# Shaping a minibinder against the acetyltransferase YiaC

Let's begin with the surface our binder covers on the peptidyl-lysine N-acetyltransferase YiaC, from Methanocorpusculaceae. A helical region offers tyrosines, glutamines and aliphatic side chains. Beside it, strands carry a hydrophobic patch, with charged residues nearby.

Here is the target: MIRQFRSSDTDVVMKIWLDASIVAHDFISPSYWQEQFSVVRDQYLPISETYVFVEDDLIRGFVSILDRNIIGALFVAPNFQRQSIGSALIRYVQEIAKDLTLCVYVENSAAKIFYEKFGFVIMLRRSTETGHDEYMMRFGE

And here is our starting minibinder, 67 residues long: MKTLKEELRNKVLRMLVRIFFKLKSSGEFTEEDVKKFKKVFDKYAAFIKKVTGLDMSFSVVLWAGRQ

The structures are predicted and every binding outcome is inferred from them; nothing is measured. We compare each mutant with the parent sequence, meaning the best design so far. All substitutions are in the binder.

## p.Arg9Met + p.Asn10Asp + p.Arg18His

The interaction made by the p.Arg9Met + p.Asn10Asp + p.Arg18His mutant is predicted to lose strength against the parent sequence. All three sit in helix 1. Met9 gives up arginine's hydrogen bond to the backbone of target Asp42. Asp10 still rests on target Ile47, and His18 stays against target Asp67, adding a hydrogen bond. We cannot separate their effects, and we keep none.

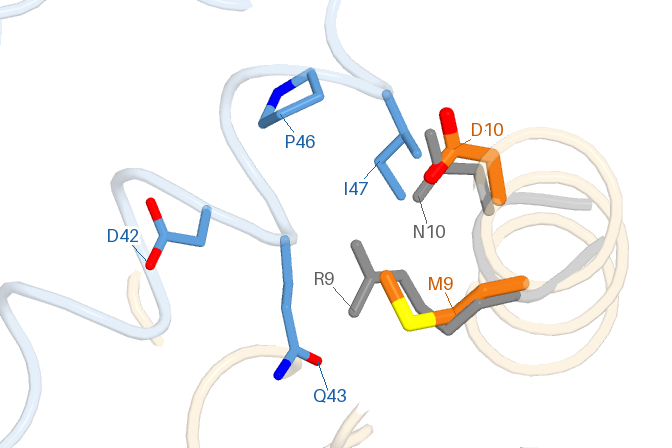
Here are p.Asn10Asp and p.Arg9Met, with old side chains gray, new ones orange, and target Asp42, Gln43, Pro46 and Ile47 blue. The close-ups each come from a single predicted structure, whose polar contacts are dashed; the description keeps to bonds found in a majority of the models.

## p.Leu13Ile + p.Leu62Phe + p.Arg66Lys

Predicted binding under p.Leu13Ile + p.Leu62Phe + p.Arg66Lys is severely impaired. In helix 1, Ile13 loses leucine's contact with target Tyr44. In helix 3, Phe62 leaves target Glu129 for Tyr44 and Leu66. In the tail, Lys66 lies against target Ala24, as arginine does. Repacking around target Tyr44 may be costly, but no substitution is isolated.

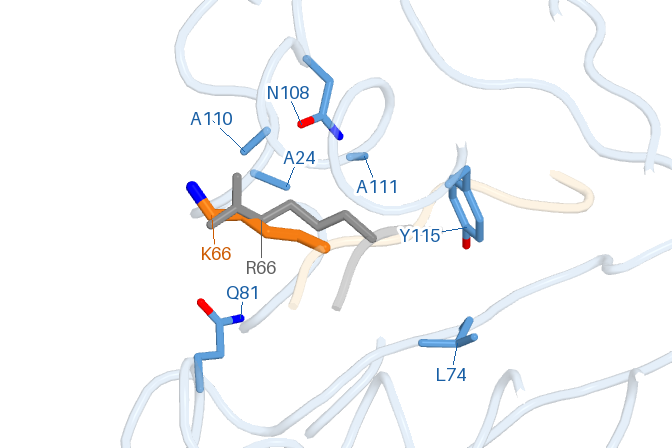
We see p.Arg66Lys with target residues including Ala24, Leu74 and Tyr115.

## p.Arg9Pro + p.Leu13Met + p.Asp55Thr

The binder bearing p.Arg9Pro + p.Leu13Met + p.Asp55Thr is expected to stick less well than the parent sequence. Met13 retains leucine's partners, and loop residue 55 still only grazes target Gln43. Pro9 loses the bond to target Asp42. Lacking a backbone amide hydrogen, proline may also unsettle helix 1.

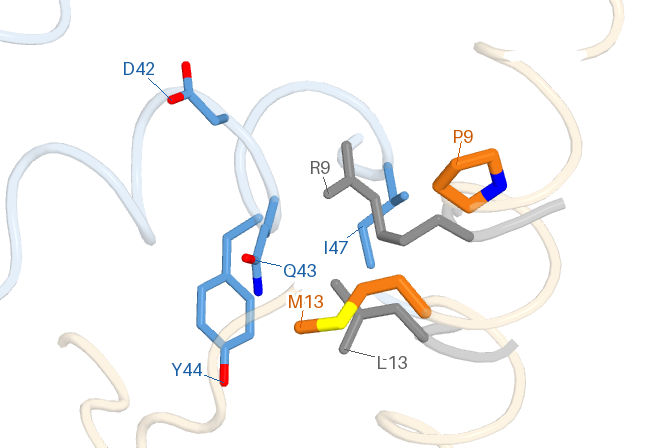
This view shows p.Leu13Met and p.Arg9Pro with target Asp42, Gln43, Tyr44 and Ile47.

## p.Glu28Lys + p.Asp55Lys + p.Ser57Asp

With p.Glu28Lys + p.Asp55Lys + p.Ser57Asp, the modelled interaction keeps about the strength of the parent sequence. The charge reversals fall on loop positions with little or no target contact. Asp57 preserves serine's hydrogen bonds to target Gln43 and Tyr44, partly made through backbone, which may explain the tolerance. The parent sequence stays.

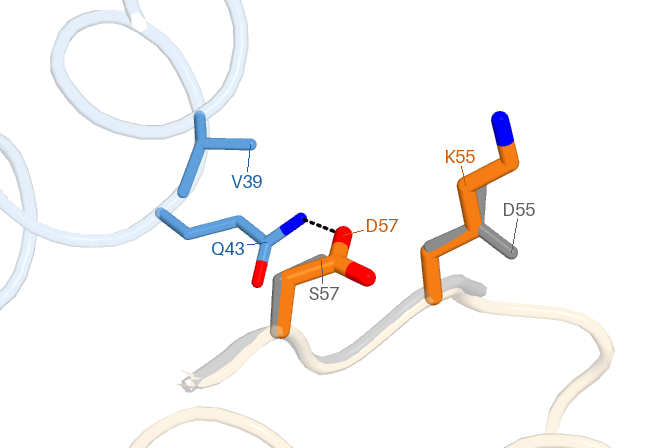
Here p.Ser57Asp and p.Asp55Lys appear with target Val39 and Gln43.

## p.Thr30Ser

Computed binding under p.Thr30Ser is preserved. This loop threonine just brushes target Arg126, and serine has no lasting partner. Notice that binder Lys2 and Arg9 lose their hydrogen bonds to the target backbone at no evident cost. We leave this mutant aside.

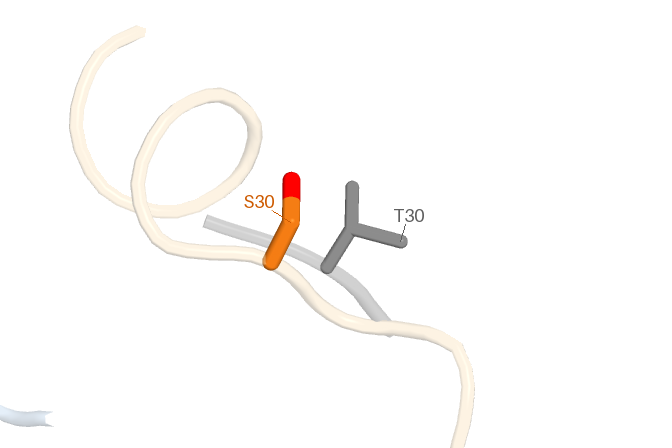
We see p.Thr30Ser, with no target residue close enough to draw.

## p.Lys22Arg

The binder bearing p.Lys22Arg is predicted to hold on about as well as the parent sequence. Neither side chain steadily engages the target from this helix 1 position, and the charge is unchanged. Lysine stays.

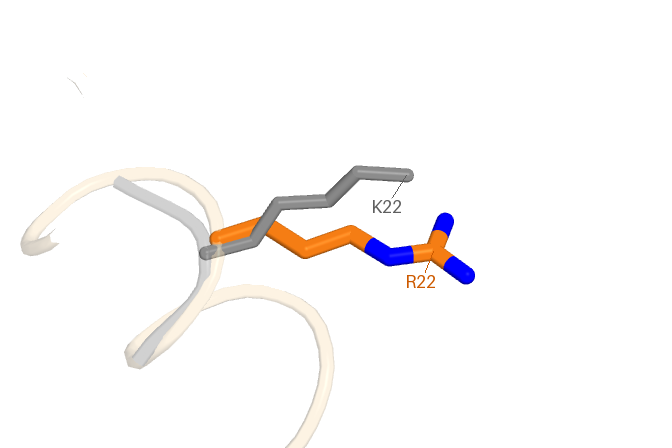
This is p.Lys22Arg, with no target residue in drawing range.

## p.Arg9Leu + p.Ala64Asn + p.Arg66Ile

The predicted interaction weakens with p.Arg9Leu + p.Ala64Asn + p.Arg66Ile. Leucine's side chain cannot hydrogen-bond to target Asp42, Asn64 makes only glancing contacts, like alanine, and residue 66 moves from target Ala24 to Leu74 and Phe114. The new hydrophobic contact apparently does not offset what the combination loses.

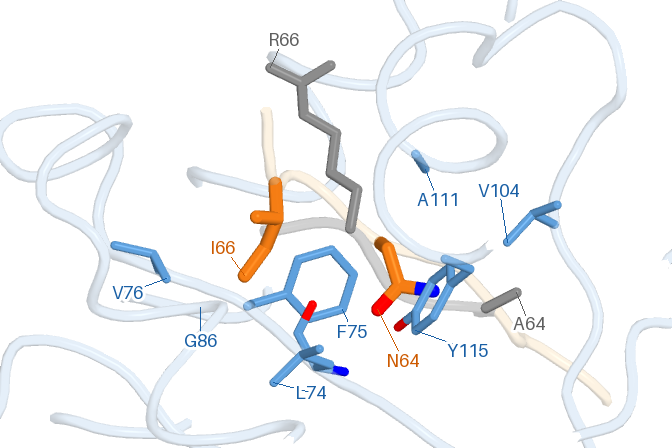
Here are p.Arg66Ile and p.Ala64Asn among target residues including Leu74, Phe75 and Val104.

## p.Leu62Glu

Predicted binding under p.Leu62Glu is greatly improved, and this mutant becomes the parent sequence. That may surprise you: Glu62 lies against target Glu129, as leucine does, and now brings like charges together.

That contact does not explain the gain, but the whole pose shifts. Binder Arg14 hydrogen-bonds to the backbone of target Pro46, and binder Phe21 reaches target Thr101 and Cys103. Binder Arg66 now forms salt bridges with target Glu129 and Glu134. Some contacts go, including binder Val17 against target Leu66. We infer that glutamate favors a better overall arrangement.

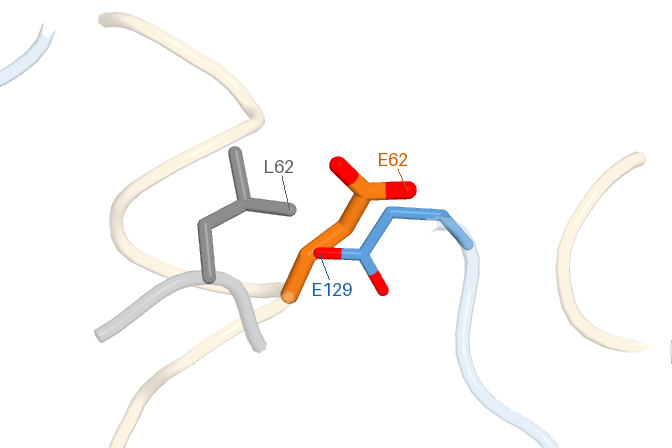
We see p.Leu62Glu beside target Glu129, with the old binder laid onto the new pose.

## p.Lys36Glu

The binder bearing p.Lys36Glu is expected to stick about as well as the new parent sequence. Position 36, in helix 2, has no stable target contact with either charge, which probably explains the indifference. We retain lysine.

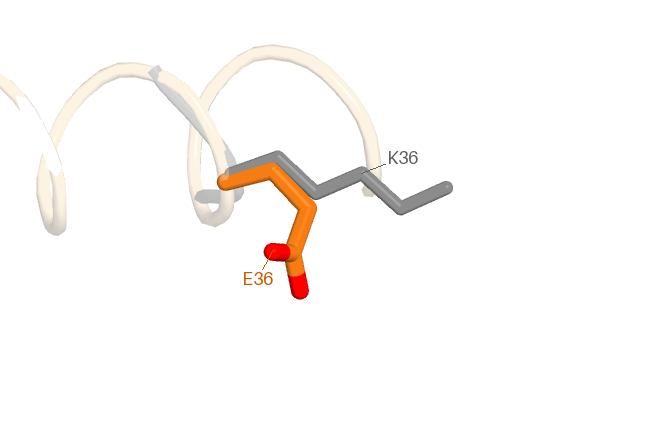
This is p.Lys36Glu, with no target residue near enough to show.

## p.Arg66Asn

The interaction made by the p.Arg66Asn mutant loses a great deal of predicted strength. Arginine lies along target Tyr105 and Thr128 while pairing with Glu129 and Glu134. The shorter, neutral asparagine ends up at target Ala24, and the pose shifts. Because this substitution stands alone, it suggests that arginine's reach and charge help hold the parent's pose.

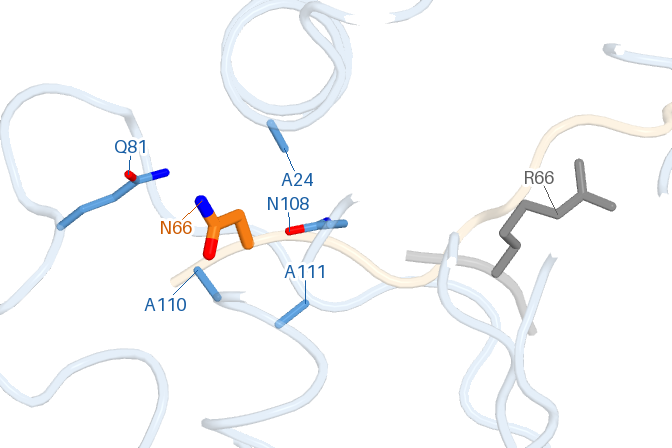
Here is p.Arg66Asn with target residues including Ala24 and Asn108, the old binder laid onto the new pose.

## p.Arg18Lys

Modelled binding under p.Arg18Lys is preserved. Lysine reproduces arginine's packing and salt bridge with target Asp67, so either cation seems to serve. The parent sequence is unchanged.

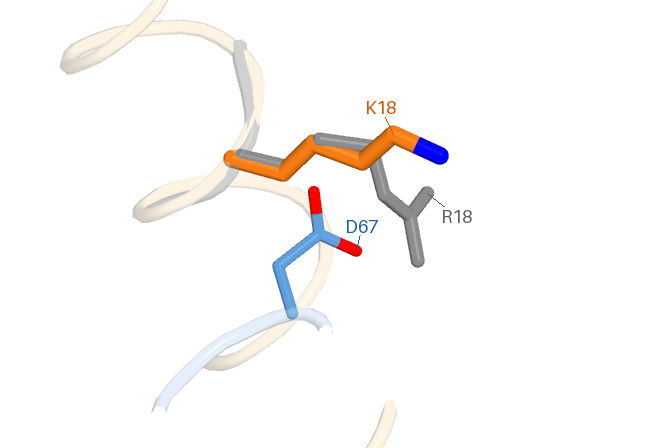
This view shows p.Arg18Lys beside target Asp67.

## p.Thr30Ser + p.Ser57Asp + p.Trp63Asn

The binder bearing p.Thr30Ser + p.Ser57Asp + p.Trp63Asn is predicted to stick better than the parent sequence, and we carry all three forward. Residue 30 remains out of contact, and residue 57 keeps target Val39 and Gln43. In helix 3, Trp63 hydrogen-bonds to target Gln36 and covers Val39, Val40 and Tyr44. Asn63 sheds that packing, keeps the bond, and adds hydrogen bonds to target Tyr32 and, through backbone, Tyr44.

A small amide may suit these polar groups. The other substitutions look neutral in the earlier parent sequence, but without p.Trp63Asn alone, credit stays with the combination.

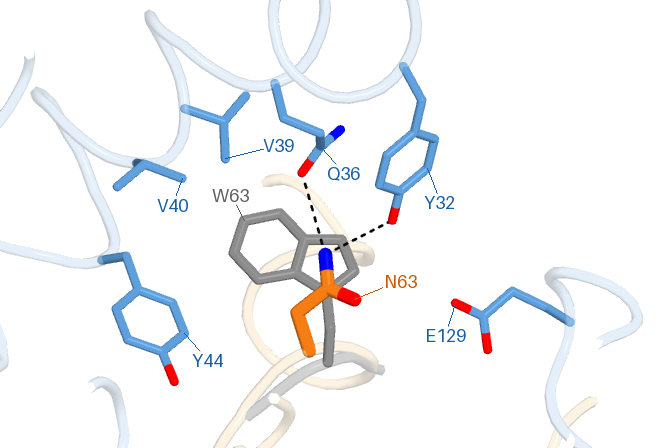
We see p.Trp63Asn with target residues including Tyr32, Gln36 and Tyr44.

## p.Lys24Thr + p.Met56Tyr + p.Asn63Phe

With p.Lys24Thr + p.Met56Tyr + p.Asn63Phe, the computed interaction is far weaker. In helix 1, Thr24 hydrogen-bonds to target Arg126 but forfeits lysine's salt bridge with target Glu134. Loop residue 56 still only skims target Gln43. Phe63 replaces asparagine's hydrogen bonds with packing against target Val40 and Tyr44. Either polar loss could contribute.

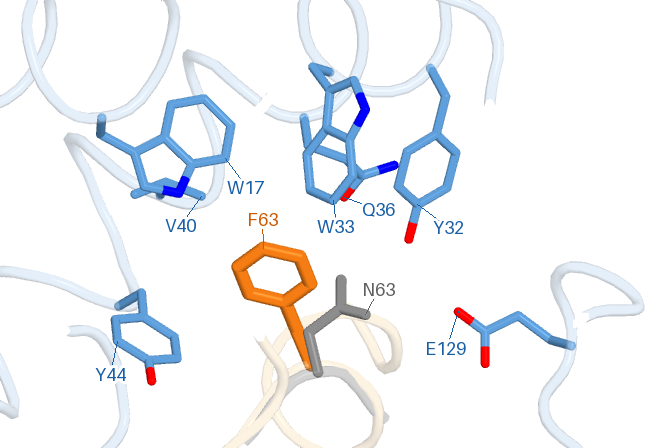
Here is p.Asn63Phe with target residues including Tyr32, Gln36, Val40 and Tyr44.

## p.Ser25Gly

Predicted binding under p.Ser25Gly is essentially unchanged. Serine, in helix 1, rests against target Met136, whereas glycine scarcely reaches it or target Leu124. This small contact seems dispensable, though we keep serine.

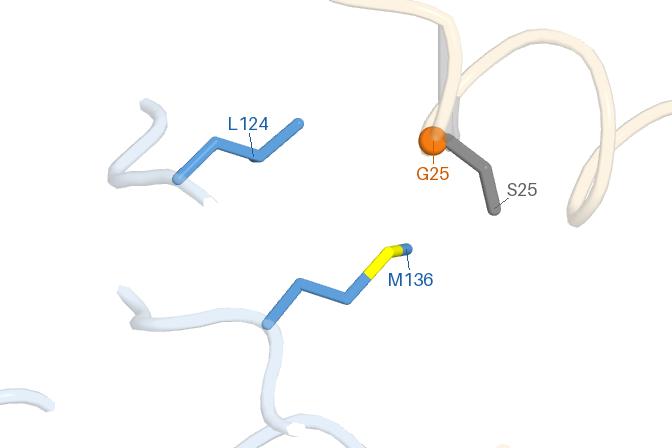
This view shows p.Ser25Gly with target Leu124 and Met136.

## p.Arg18Ser

The binder bearing p.Arg18Ser is expected to hold about as well as the parent sequence. A hydrogen bond to target Asp67 replaces the salt bridge, so positive charge appears optional here. Arginine stays.

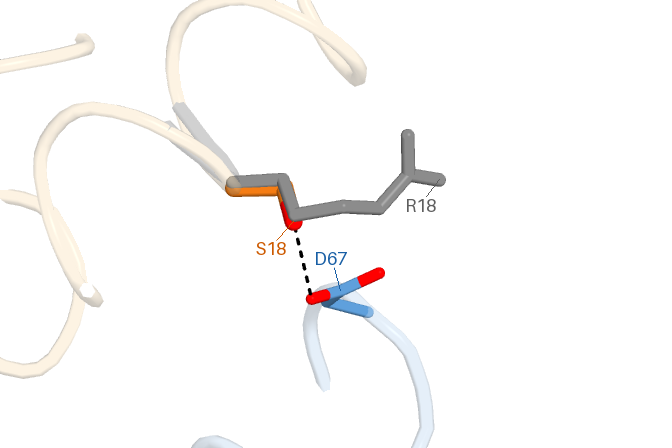
We see p.Arg18Ser next to target Asp67.

## p.Arg9Lys + p.Lys24Gln + p.Glu62Arg

The interaction made by the p.Arg9Lys + p.Lys24Gln + p.Glu62Arg mutant is predicted to lose strength. Arg62 turns the like-charge pairing with target Glu129 into a salt bridge. However, Lys9 drops the bond to target Asp42, Gln24 loses target Glu134 and Met136, and binder Asn63 lets go of target Tyr32. An attractive charge pair does not guarantee a better interface.

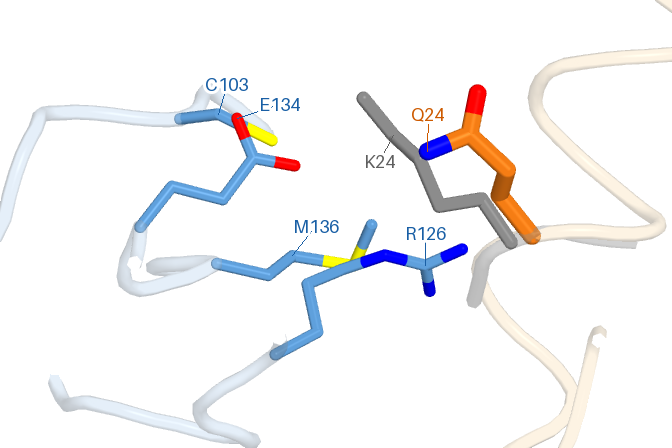
Here is p.Lys24Gln with target Cys103, Arg126, Glu134 and Met136.

## p.Phe21Tyr

Computed binding under p.Phe21Tyr is preserved. Both rings reach from helix 1 onto target Ile70, Thr101, Cys103 and Met136. Tyrosine adds hydrogen bonds to target Thr101 and the Leu102 backbone, perhaps only repaying the cost of taking its hydroxyl out of water. We keep phenylalanine.

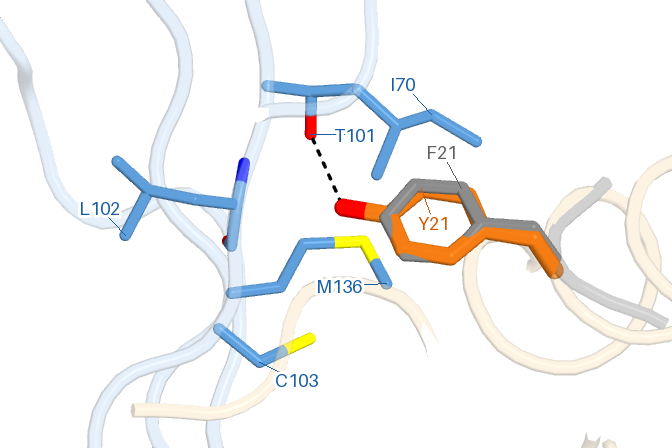
This is p.Phe21Tyr with target Ile70, Thr101, Leu102, Cys103 and Met136.

## p.Val60Leu + p.Ala64Arg + p.Arg66Leu

The binder bearing p.Val60Leu + p.Ala64Arg + p.Arg66Leu is predicted to stick far worse than the parent sequence. Leu60, in helix 3, adds target Val39 to valine's contacts, and residue 64 still touches only lightly. Leu66 keeps target Tyr105 but loses the salt bridges, while binder Gly65 loses backbone hydrogen bonds to target Tyr44 and Cys103. This fits a need for Arg66, although its companions may contribute.

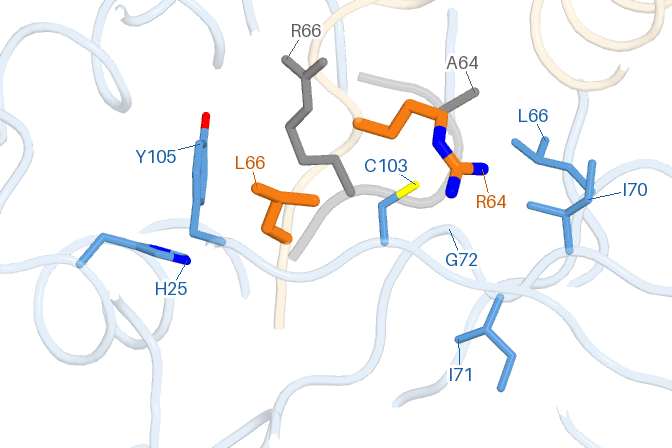
We see p.Arg66Leu and p.Ala64Arg with target residues including Gly72, Cys103 and Tyr105.

## p.Arg18Asn + p.Asn63Asp + p.Arg66Glu

With p.Arg18Asn + p.Asn63Asp + p.Arg66Glu, the predicted interaction weakens sharply. The mutant cannot be placed reliably, so its contacts are unknown. In the parent sequence, Arg18 meets target Asp67, Asn63 the polar helical patch, and Arg66 the target glutamates. Repulsion of binder Glu66 is plausible, but remains conjecture.

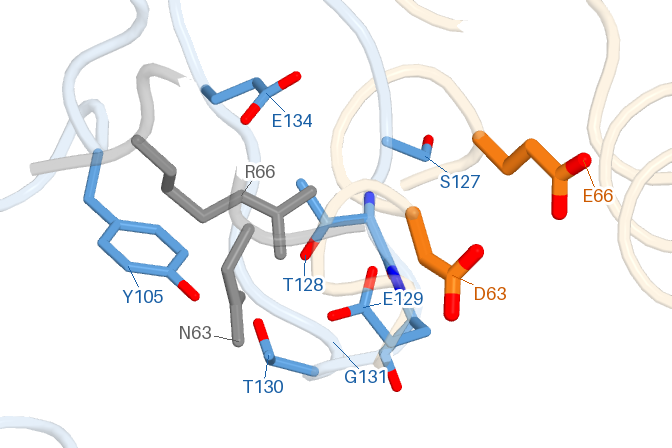
Here are p.Arg66Glu and p.Asn63Asp, laid onto the earlier design's pose, with target residues including Tyr105, Glu129 and Glu134.

## What YiaC wants from a binder

Our best design carries p.Thr30Ser + p.Ser57Asp + p.Leu62Glu + p.Trp63Asn. It is predicted to bind far better than the start, with a confidently modelled interface.

Here is its sequence: MKTLKEELRNKVLRMLVRIFFKLKSSGEFSEEDVKKFKKVFDKYAAFIKKVTGLDMDFSVVENAGRQ

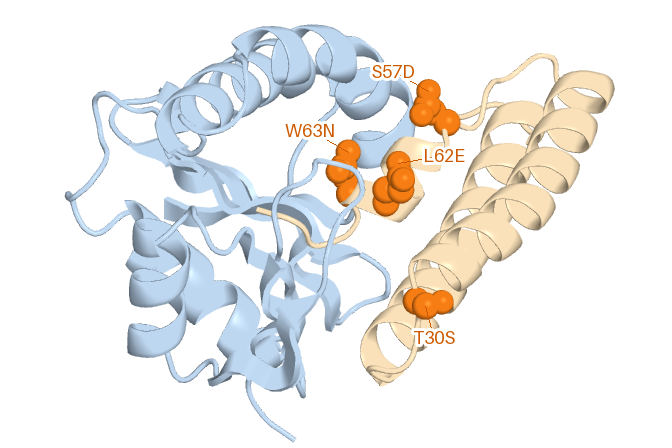
The whole complex shows the target in pale blue, the binder in pale orange, and side chains that differ from the start as orange spheres.

Along binder helix 1, the predictions favor designs with Leu13 against target Ile47 and an aromatic ring, phenylalanine or tyrosine, at 21 on the strand patch. They also favor retaining Arg9 by target Asp42 and Lys24 by target Glu134, though that evidence comes only from combined substitutions. Binder positions 18, 22, 25, 30 and 36 tolerate the single changes tried.

At the binder's other end, they favor glutamate at 62, apparently through the pose it brings, and arginine at 66, reaching target Glu129 and Glu134. Less certainly, they favor a small, neutral hydrogen-bonding side chain at 63, facing target Tyr32 and Gln36. The backbone of binder Gly65 and Gln67 pairs with the target strand around Cys103.

So the predictions steer us away from stripping the long cation from 66, and from combinations that put a hydrophobic ring or an acid at 63. They also caution us against judging any charge pair without looking at the whole pose.